# A nanobody against a RelE/StbE family toxin: replacements at the interface

The nanobody covers a surface formed by the target's first strand, a neighbouring strand and two helices, where aromatic and aliphatic side chains lie among charged ones. The target is a type II toxin-antitoxin mRNA interferase of the RelE/StbE family, from Bacteria candidate phyla. All structures and binding effects here are computed predictions, not experimental measurements.

Target sequence: MTIFYAKRFLKQYQKAPKYIHESFDERLKLFLENRSHPSLHYHPLHGPFEGKVSINVTGDWRTIFLEEKNGDLRFFAIGTHSELYK

Starting nanobody: QVQLVESGGGVVQAGGSLRLSCAASGSNLIYVRMAWYRQAPGNVRRLVAAIQPLTRLKNYEDSVRGRFTISRDNAENTVSLQMNSLKPEDTAIYYCNVQTQNIYTDDGGNSWGQGTQVTVSS

Here is the predicted structure of the unmutated complex.
């Protein structure tokens, strides 16, 4: 399993505070252990992010990614709810 | 181009420990998957442990979980494999691997070291 990051995600991640980096690590670990964990709020997206999914990072922060058939993950965005859906 | 240099292999008695090291040059390694693979005689090369890009997420083969620890030093551009409680079954050539974010090449973005022999005697 390999994780890939789009350029948009990397720019947003680099601007995000350190506690978001730490929370992203913990949320990703939780997702891989138990995708159905209620605190993740895992759900499919529609419209501009059709085919992708969202999970909560912490607070109002979300991350948007694609799960590939081989189990690889491709992250597209990370940010607050308002930043992601403007 | 990423260049990889492995070290730390050798001969050790069962129950012993070894630490493998892999120094990488030519690229910033925070954005790459780093891994150790091994190949026993007559077998295919198989994943032992990996550390994912950007995060500290790690993956282990079931047979080494709890005995081996992969770690990354981003400042030194190194990945290490601490191998404890070694068994004769761990005898193999160990290879350092880096996978970049560019998967559109024929090698899938992979670079390999030359390998280091680990031999665990009874």
């Amino acid at each position: 399993m390999t994780i890939f990051y789009a350029k948009r995600f990397l720019k947003q991640y680099q601007k995000a505070p350190k506690y978001i980096h730490e929370s992203f690590d913990e949320r990703l670990k939780l997702f891989l252990e138990n995708r159905s964990h209620p605190s993740l709020h895992y759900h499919p997206l529609h419209g501009p992010f059709e085919g992708k999914v969202s999970i909560n990072v912490t607070g109002d922060w979300r991350t948007i990614f694609l799960e590939e058939k081989n189990g690889d993950l491709r992250f597209f965005a990370i940010g607050t709810h308002s930043e992601l859906y403007k | 181009q990423v260049q990889l240099v492995e070290s730390g292999g050798g001969v050790v008695q069962a129950g012993g420990s070894l630490r493998l090291s892999c120094a990488a040059s030519g690229s910033n390694l925070i954005y790459v998957r780093m891994a150790w693979y091994r190949q026993a005689p007559g077998n295919v090369r198989r994943l032992v442990a990996a550390i994912q890009p950007l995060t500290r997420l790690k993956n282990y083969e079931d047979s080494v979980r709890g005995r081996f620890t992969i770690s990354r030093d981003n400042a030194e551009n190194t990945v290490s494999l601490q191998m404890n409680s070694l068994k004769p079954e761990d005898t193999a050539i160990y290879y350092c691997n880096v996978q970049t974010q560019n998967i559109y090449t024929d090698d899938g973005g992979n670079s390999w070291g030359q390998g280091t022999q680990v031999t665990v005697s009874s």

Residues are numbered sequentially along each chain, without an antibody numbering scheme, and belong to the nanobody unless marked as the target's. Each mutant is compared with the parent sequence, the best design up to that point.

## Mutant 1: R33W, Q52T

R33 in CDR1 rests on target T2, and Q52 in CDR2 hydrogen-bonds to the backbone of target M1 and I3. What happens with tryptophan and threonine there?

Result: A large predicted loss, with no reliable pose to inspect. Threonine may be too short to reach the strand, or tryptophan too bulky. The parent sequence stays.

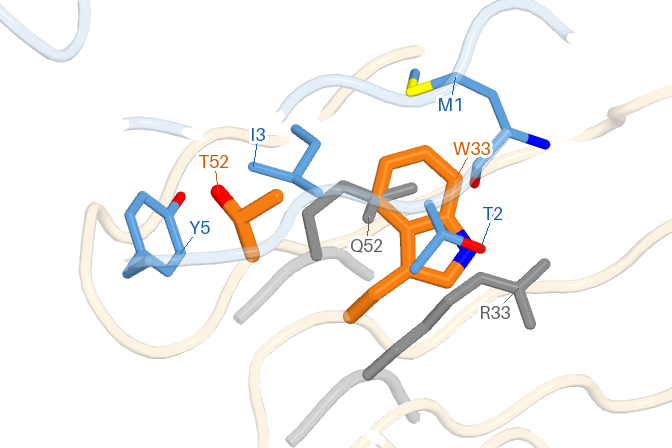
R33W and Q52T near target M1, T2, I3 and Y5, with old side chains gray, new ones orange and target residues blue. In every panel, a dashed line is a polar contact in that particular model; the text goes by what most predictions agree on, which may be fewer bonds.

## Mutant 2: L29I, R56T, Y104D

R56 in CDR2 forms a salt bridge with target D25, while L29 (CDR1) and Y104 (CDR3) make no lasting contact. How does this trio fare?

Result: It ranks better and becomes the parent sequence. T56 hydrogen-bonds to target D25 and K29, D104 bonds to the target's K7 backbone, and I29 stays free. Threonine may suit an acid and a base together, whereas arginine could repel the lysine, though its contribution is not isolated.

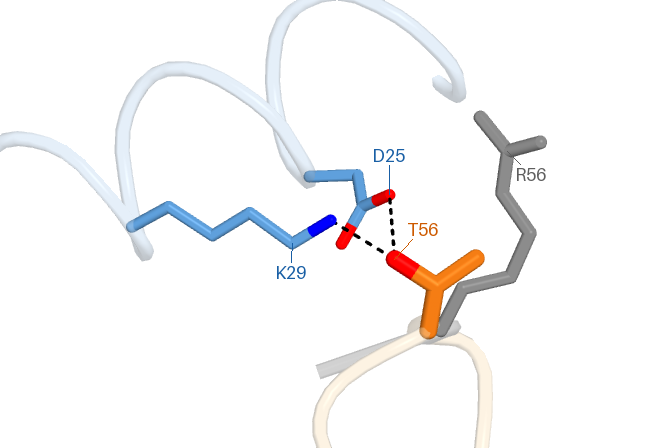
R56T beside target D25 and K29.

## Mutant 3: L54V, L57Y, I103E

In CDR2, L54 lies against target Y5 and Y13, and L57 against target L28, K29 and L32. In CDR3, I103 meets target F4, A6 and R74. What do valine, tyrosine and glutamate do?

Result: They are predicted to impair binding and are dropped. V54 keeps both tyrosines, Y57 trades target L28 and K29 for M1, and E103 loses its contacts. A carboxylate probably suits that largely nonpolar patch poorly, despite the arginine.

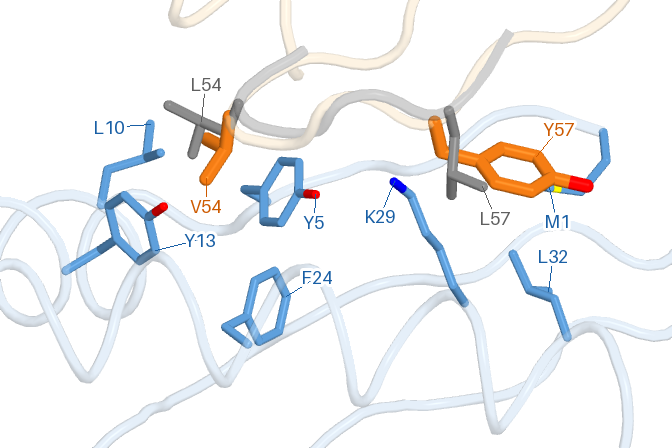
L54V and L57Y amid target M1, Y5, Y13, K29 and L32.

## Mutant 4: R33L, L54F, L57Y

R33 touches target T2, L54 the target's Y5 and Y13, and L57 its helix at L28, K29 and L32. How do leucine and two aromatic rings compare?

Result: The mutant scores far below the parent sequence and yields no trustworthy pose. The rings may crowd CDR2, but both mutants without a pose also lack R33, so the cause is unresolved.

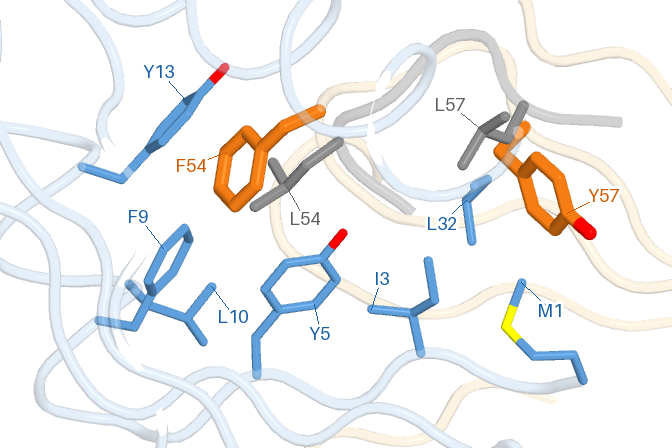
L54F and L57Y near target Y5, F9, Y13 and L32.

## Mutant 5: I30Y, I103F

I30 in CDR1 has no stable partner, and I103 contacts target F4, A6 and R74. What follows when both become aromatic?

Result: A predicted gain, and both are kept. Y30 packs against and hydrogen-bonds to target Y13, while F103 adds target Y5 and F76 to the old contacts. Either ring could help by covering more aromatic surface.

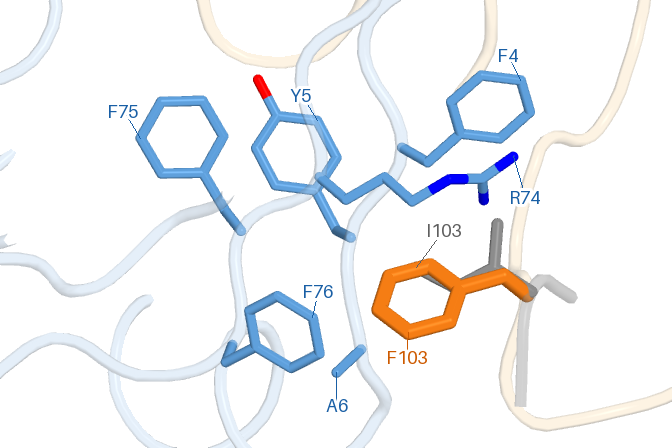
I103F among target F4, Y5, A6, R74, F75 and F76.

## Mutant 6: Y30I, T56R, N102D

Y30 engages target Y13, T56 bonds to target D25 and K29, and N102 in CDR3 grazes target Y5, K7 and L10. What is the effect of two reversions and an aspartate?

Result: The mutant ranks far worse and is discarded. I30 and D102 hold no contacts, and R56 regains its salt bridge but loses target K29. The salt bridge apparently cannot offset the combined losses.

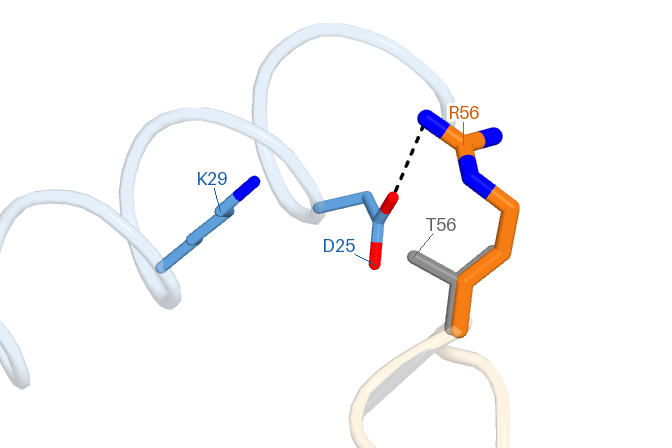
T56R beside target D25 and K29.

## Mutant 7: N102T

N102 only brushes target Y5, K7 and L10. Does threonine make a difference?

Result: It is predicted to improve binding and joins the parent sequence. T102 is just as lightly engaged, with target F4, Y5 and L10, so contacts do not explain the gain. Its branched side chain may favor an extended CDR3 backbone beside the target's strand.

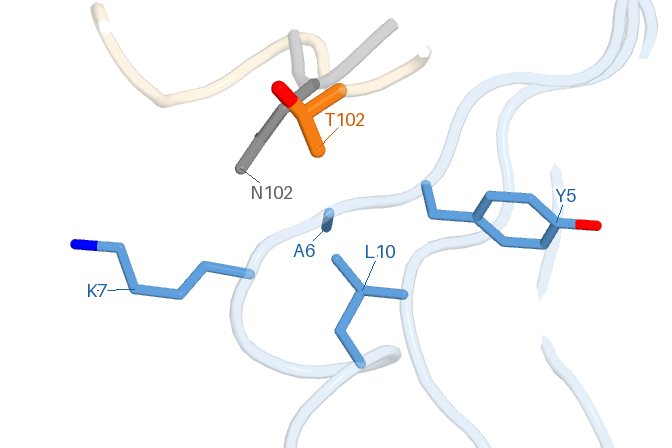
N102T near target Y5, A6, K7 and L10.

## Mutant 8: Y31V, F103R, D104T

Y31 in CDR1 leans on target Q14, F103 spans target F4 to A6 and R74 to F76, and D104 holds target A6 and K7. How do valine, arginine and threonine perform?

Result: The set is predicted to be harmful and is dropped. V31 and T104 lose contact, and Y30 lets go of target Y13. R103 lies near target R74, where like charges probably repel.

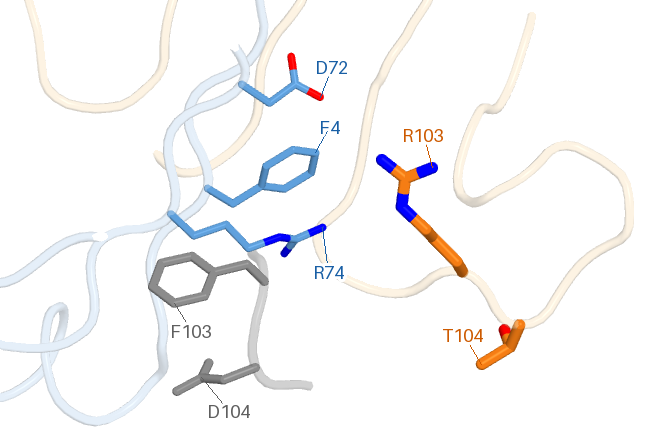
F103R and D104T with target F4, D72 and R74, the old binder overlaid on the new pose.

## Mutant 9: N28D, L57I, F103V

N28 in CDR1 is off the interface, L57 meets target L28, K29 and L32, and F103 covers both target strands. Where does this combination rank?

Result: It is predicted to be harmless, about level with the parent sequence, which stays. D28 remains free, I57 keeps leucine's partners, and V103 retains only target Y5 and A6. The full ring may be dispensable, unless another replacement compensates.

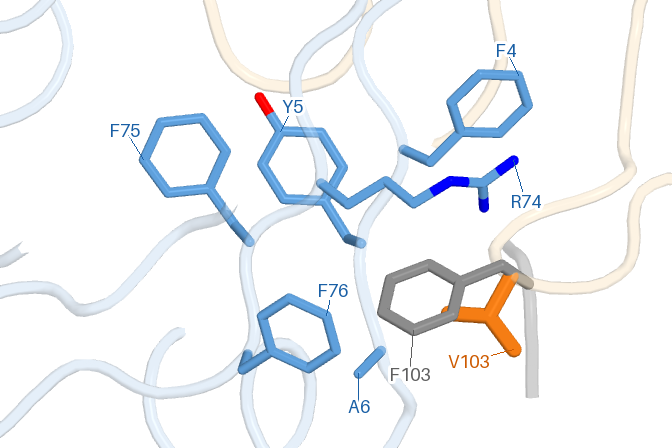
F103V near target F4, Y5, A6, R74 and F76.

## Mutant 10: L54I

L54 nestles among target Y5, F9 and Y13. What does its isomer do?

Result: Isoleucine scores below leucine and is not kept. It still meets both tyrosines but exchanges target F9 for F24. With size and hydrophobicity unchanged, branching next to the backbone probably fits this site less well.

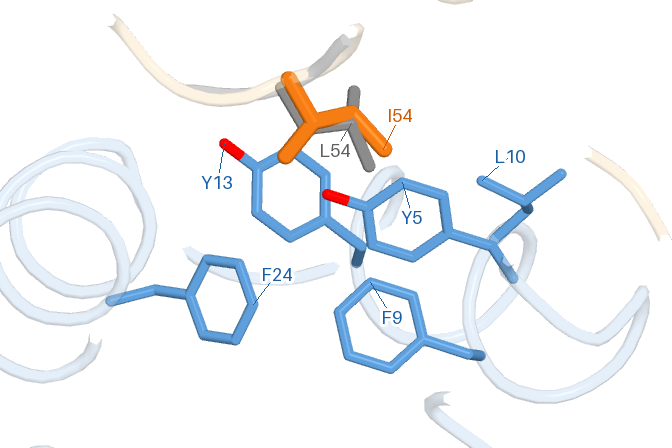
L54I among target Y5, F9, Y13 and F24.

## Mutant 11: T56R, T102S, F103V

T56 links target D25 and K29, T102 skims target F4, Y5 and L10, and F103 lies across both target strands. How do arginine, serine and valine fare?

Result: A large predicted loss leaves the parent sequence in place. R56 pairs with target D25 alone, S102 only grazes target Y5, and V103 keeps target A6, R74 and F76. Since mutant 9 tolerates V103, suspicion falls more on the other replacements.

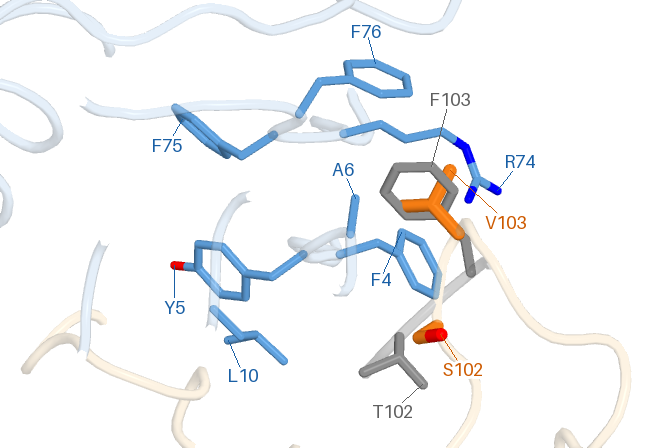
T102S and F103V near target F4, Y5, A6, L10 and R74.

## Mutant 12: Y30M, L54I, L57W

Y30 bonds to target Y13, L54 touches target Y5, F9 and Y13, and L57 meets target L28, K29 and L32. What comes of methionine, isoleucine and tryptophan?

Result: The mutant ranks far worse and is set aside. M30 touches target Y13 without a hydrogen bond, I54 again shifts toward target F24, and W57 keeps only target L32. The missing hydroxyl and oversized ring may add to isoleucine's predicted cost.

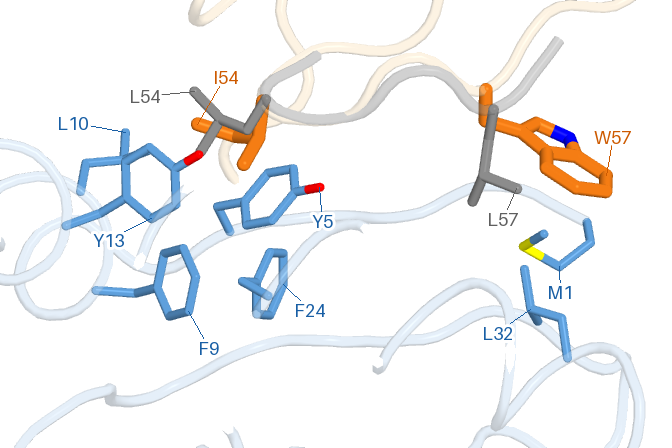
L54I and L57W near target Y5, F9, Y13, F24 and L32.

## Mutant 13: V32Y, L57I, Q99R

V32 (CDR1) and Q99 (CDR3) have no persistent contacts, while L57 rests on target L28, K29 and L32. How does this mutant compare?

Result: It scores above the parent sequence and replaces it. Y32 and R99 stay out of contact, and I57 keeps the same partners. F103 gains a backbone hydrogen bond with target Y5, hinting at an indirect effect on loop shape that cannot be assigned to one replacement.

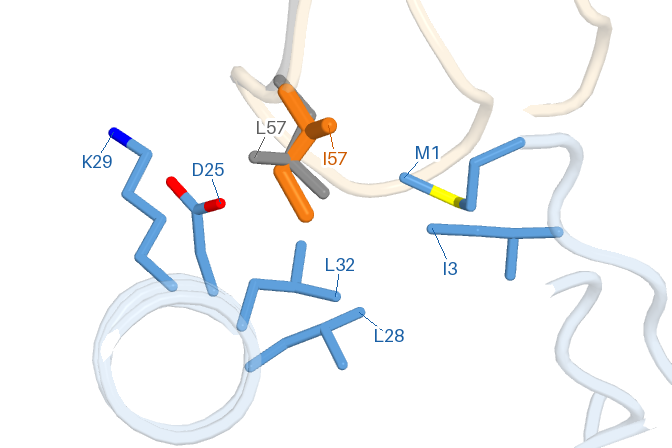
L57I against target L28, K29 and L32.

## Mutant 14: K58T

K58 in CDR2 makes no steady contact with the target. Does replacing its charge with a hydroxyl matter?

Result: Predicted binding is essentially unchanged, and K58 stays. T58 also has no partner, which probably explains the indifference.

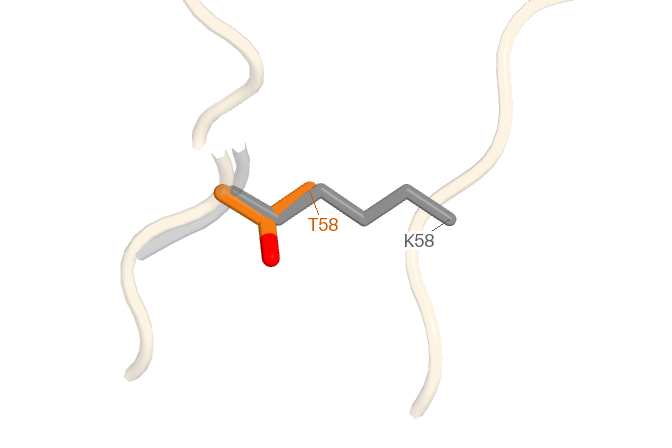
K58T, with no target residue close enough to show.

## Mutant 15: M34P, G108S, G109D

M34 in CDR1 and G108 and G109 in CDR3 all lack stable target contacts. What do proline, serine and aspartate bring?

Result: Together they are predicted to be helpful, and all are carried forward. None engages the target. Y31 gains target Y13, while a few contacts lapse, including F103's new backbone bond. Adding proline and removing glycines may stiffen the loops, but contacts do not account for the gain.

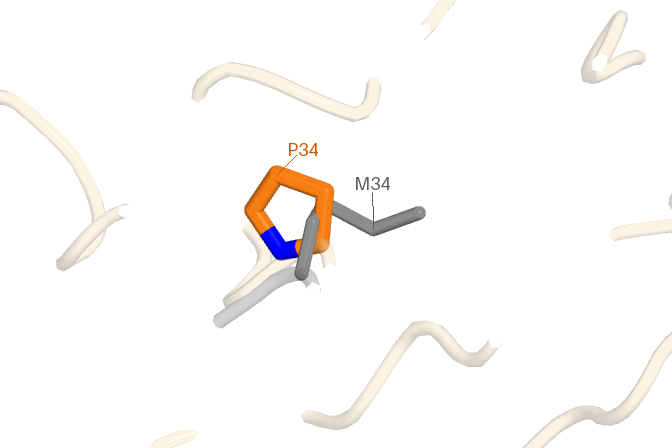
M34P, with no target residue close enough to show.

## Mutant 16: T55N

T55 in CDR2 lightly touches target I3, Y5, F24, D25 and L28. How does asparagine fit?

Result: It is predicted to impair binding sharply and is dropped. N55 hydrogen-bonds to target Y5 and presses on target D25 and L28, so the loss comes despite closer contact. Burying a larger amide in this mostly hydrophobic spot may cost more than the bond returns.

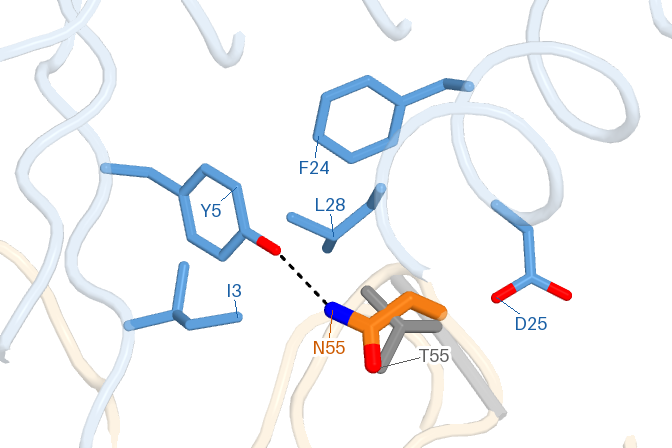
T55N among target I3, Y5, F24, D25 and L28.

## Mutant 17: T56R, T102S, F103V

T56 still bridges target D25 and K29, T102 skims target F4, Y5 and L10, and F103 covers both target strands. How do mutant 11's replacements behave in the current parent sequence?

Result: They again rank far worse. R56 loses target K29, as does I57, S102 remains marginal, and V103 covers less surface despite a backbone bond to target Y5. Every mutant restoring R56 scores far lower, which implicates it without isolating it.

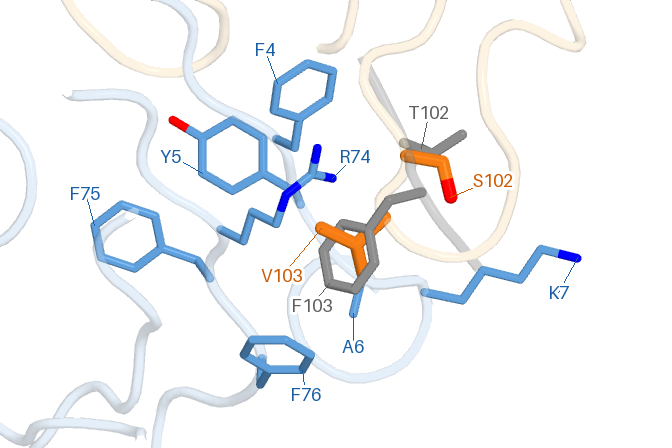
T102S and F103V near target F4, Y5, A6, K7 and R74.

## Mutant 18: Y31R, T55V, F103I

Y31 lies on target Y13 and Q14, T55 sits loosely near target F24 and D25, and F103 spans the target's strands. What do arginine, valine and isoleucine change?

Result: A large predicted loss, so none is kept. R31 merely brushes target L10, V55 packs against target F24 and D25, and I103 retains most of the ring's partners. Losing the Y31 ring or the T55 hydroxyl may be responsible.

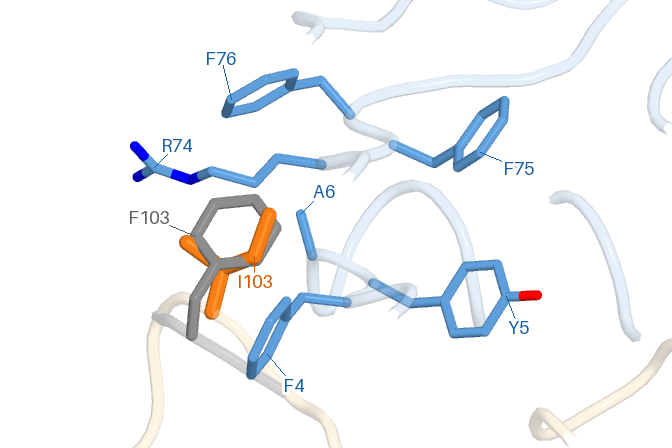
F103I among target F4, Y5, A6, R74 and F76.

## Mutant 19: D104T

D104 packs against target A6 and K7 and hydrogen-bonds to the latter's backbone. What does threonine do on its own?

Result: It scores below the parent sequence. T104 loses these contacts, and F103 slips from target F75. Aspartate probably anchors the loop by accepting a backbone hydrogen bond near the start of the target's helix.

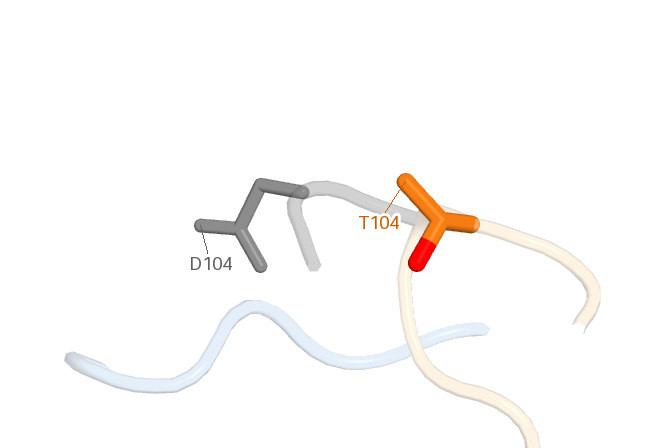
D104T, with the old binder overlaid on the new pose and no target residue close enough to show.

## The resulting design

Mutant 15 is the best overall, ranking far better than the starting nanobody, with a confidently predicted interface.

Final sequence: QVQLVESGGGVVQAGGSLRLSCAASGSNIYYYRPAWYRQAPGNVRRLVAAIQPLTTIKNYEDSVRGRFTISRDNAENTVSLQMNSLKPEDTAIYYCNVRTQTFDTDDSDNSWGQGTQVTVSS

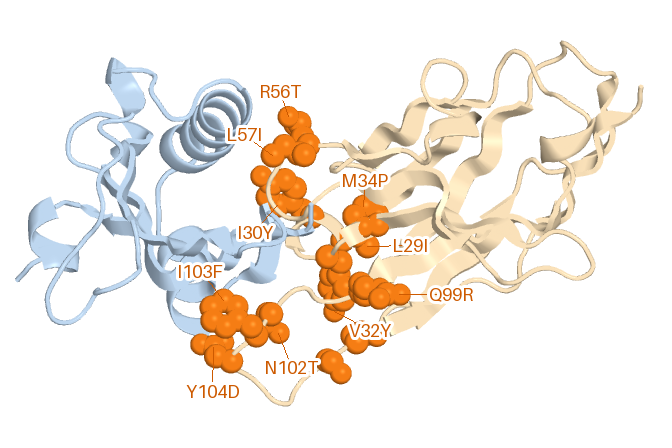
The final complex, with the target pale blue, the binder pale orange and side chains changed from the start as orange spheres.

## What this target wants from a binder

Along the target's first strand, the predictions favor keeping the hydrogen bonds made by Q52, P53 and Q101. Beside them, they favor threonine at 102, aspartate at 104 for the target's K7 backbone, and a hydrophobic residue at 103. Phenylalanine there covers the most surface, although one valine mutant scores about the same.

On the helices, they favor tyrosines at 30 and 31 against target Y13 and Q14, leucine at 54 against target Y5 and Y13, and threonine at 55. Position 56 suits a short hydroxyl side chain engaging target D25 and K29, and 57 suits isoleucine or leucine against target L28 and L32.

Single replacements argue most directly against I54, N55 and T104. Combined mutants also caution against R56, aromatic rings at 57, either charge at 103 and replacing R33, though none of these effects is isolated.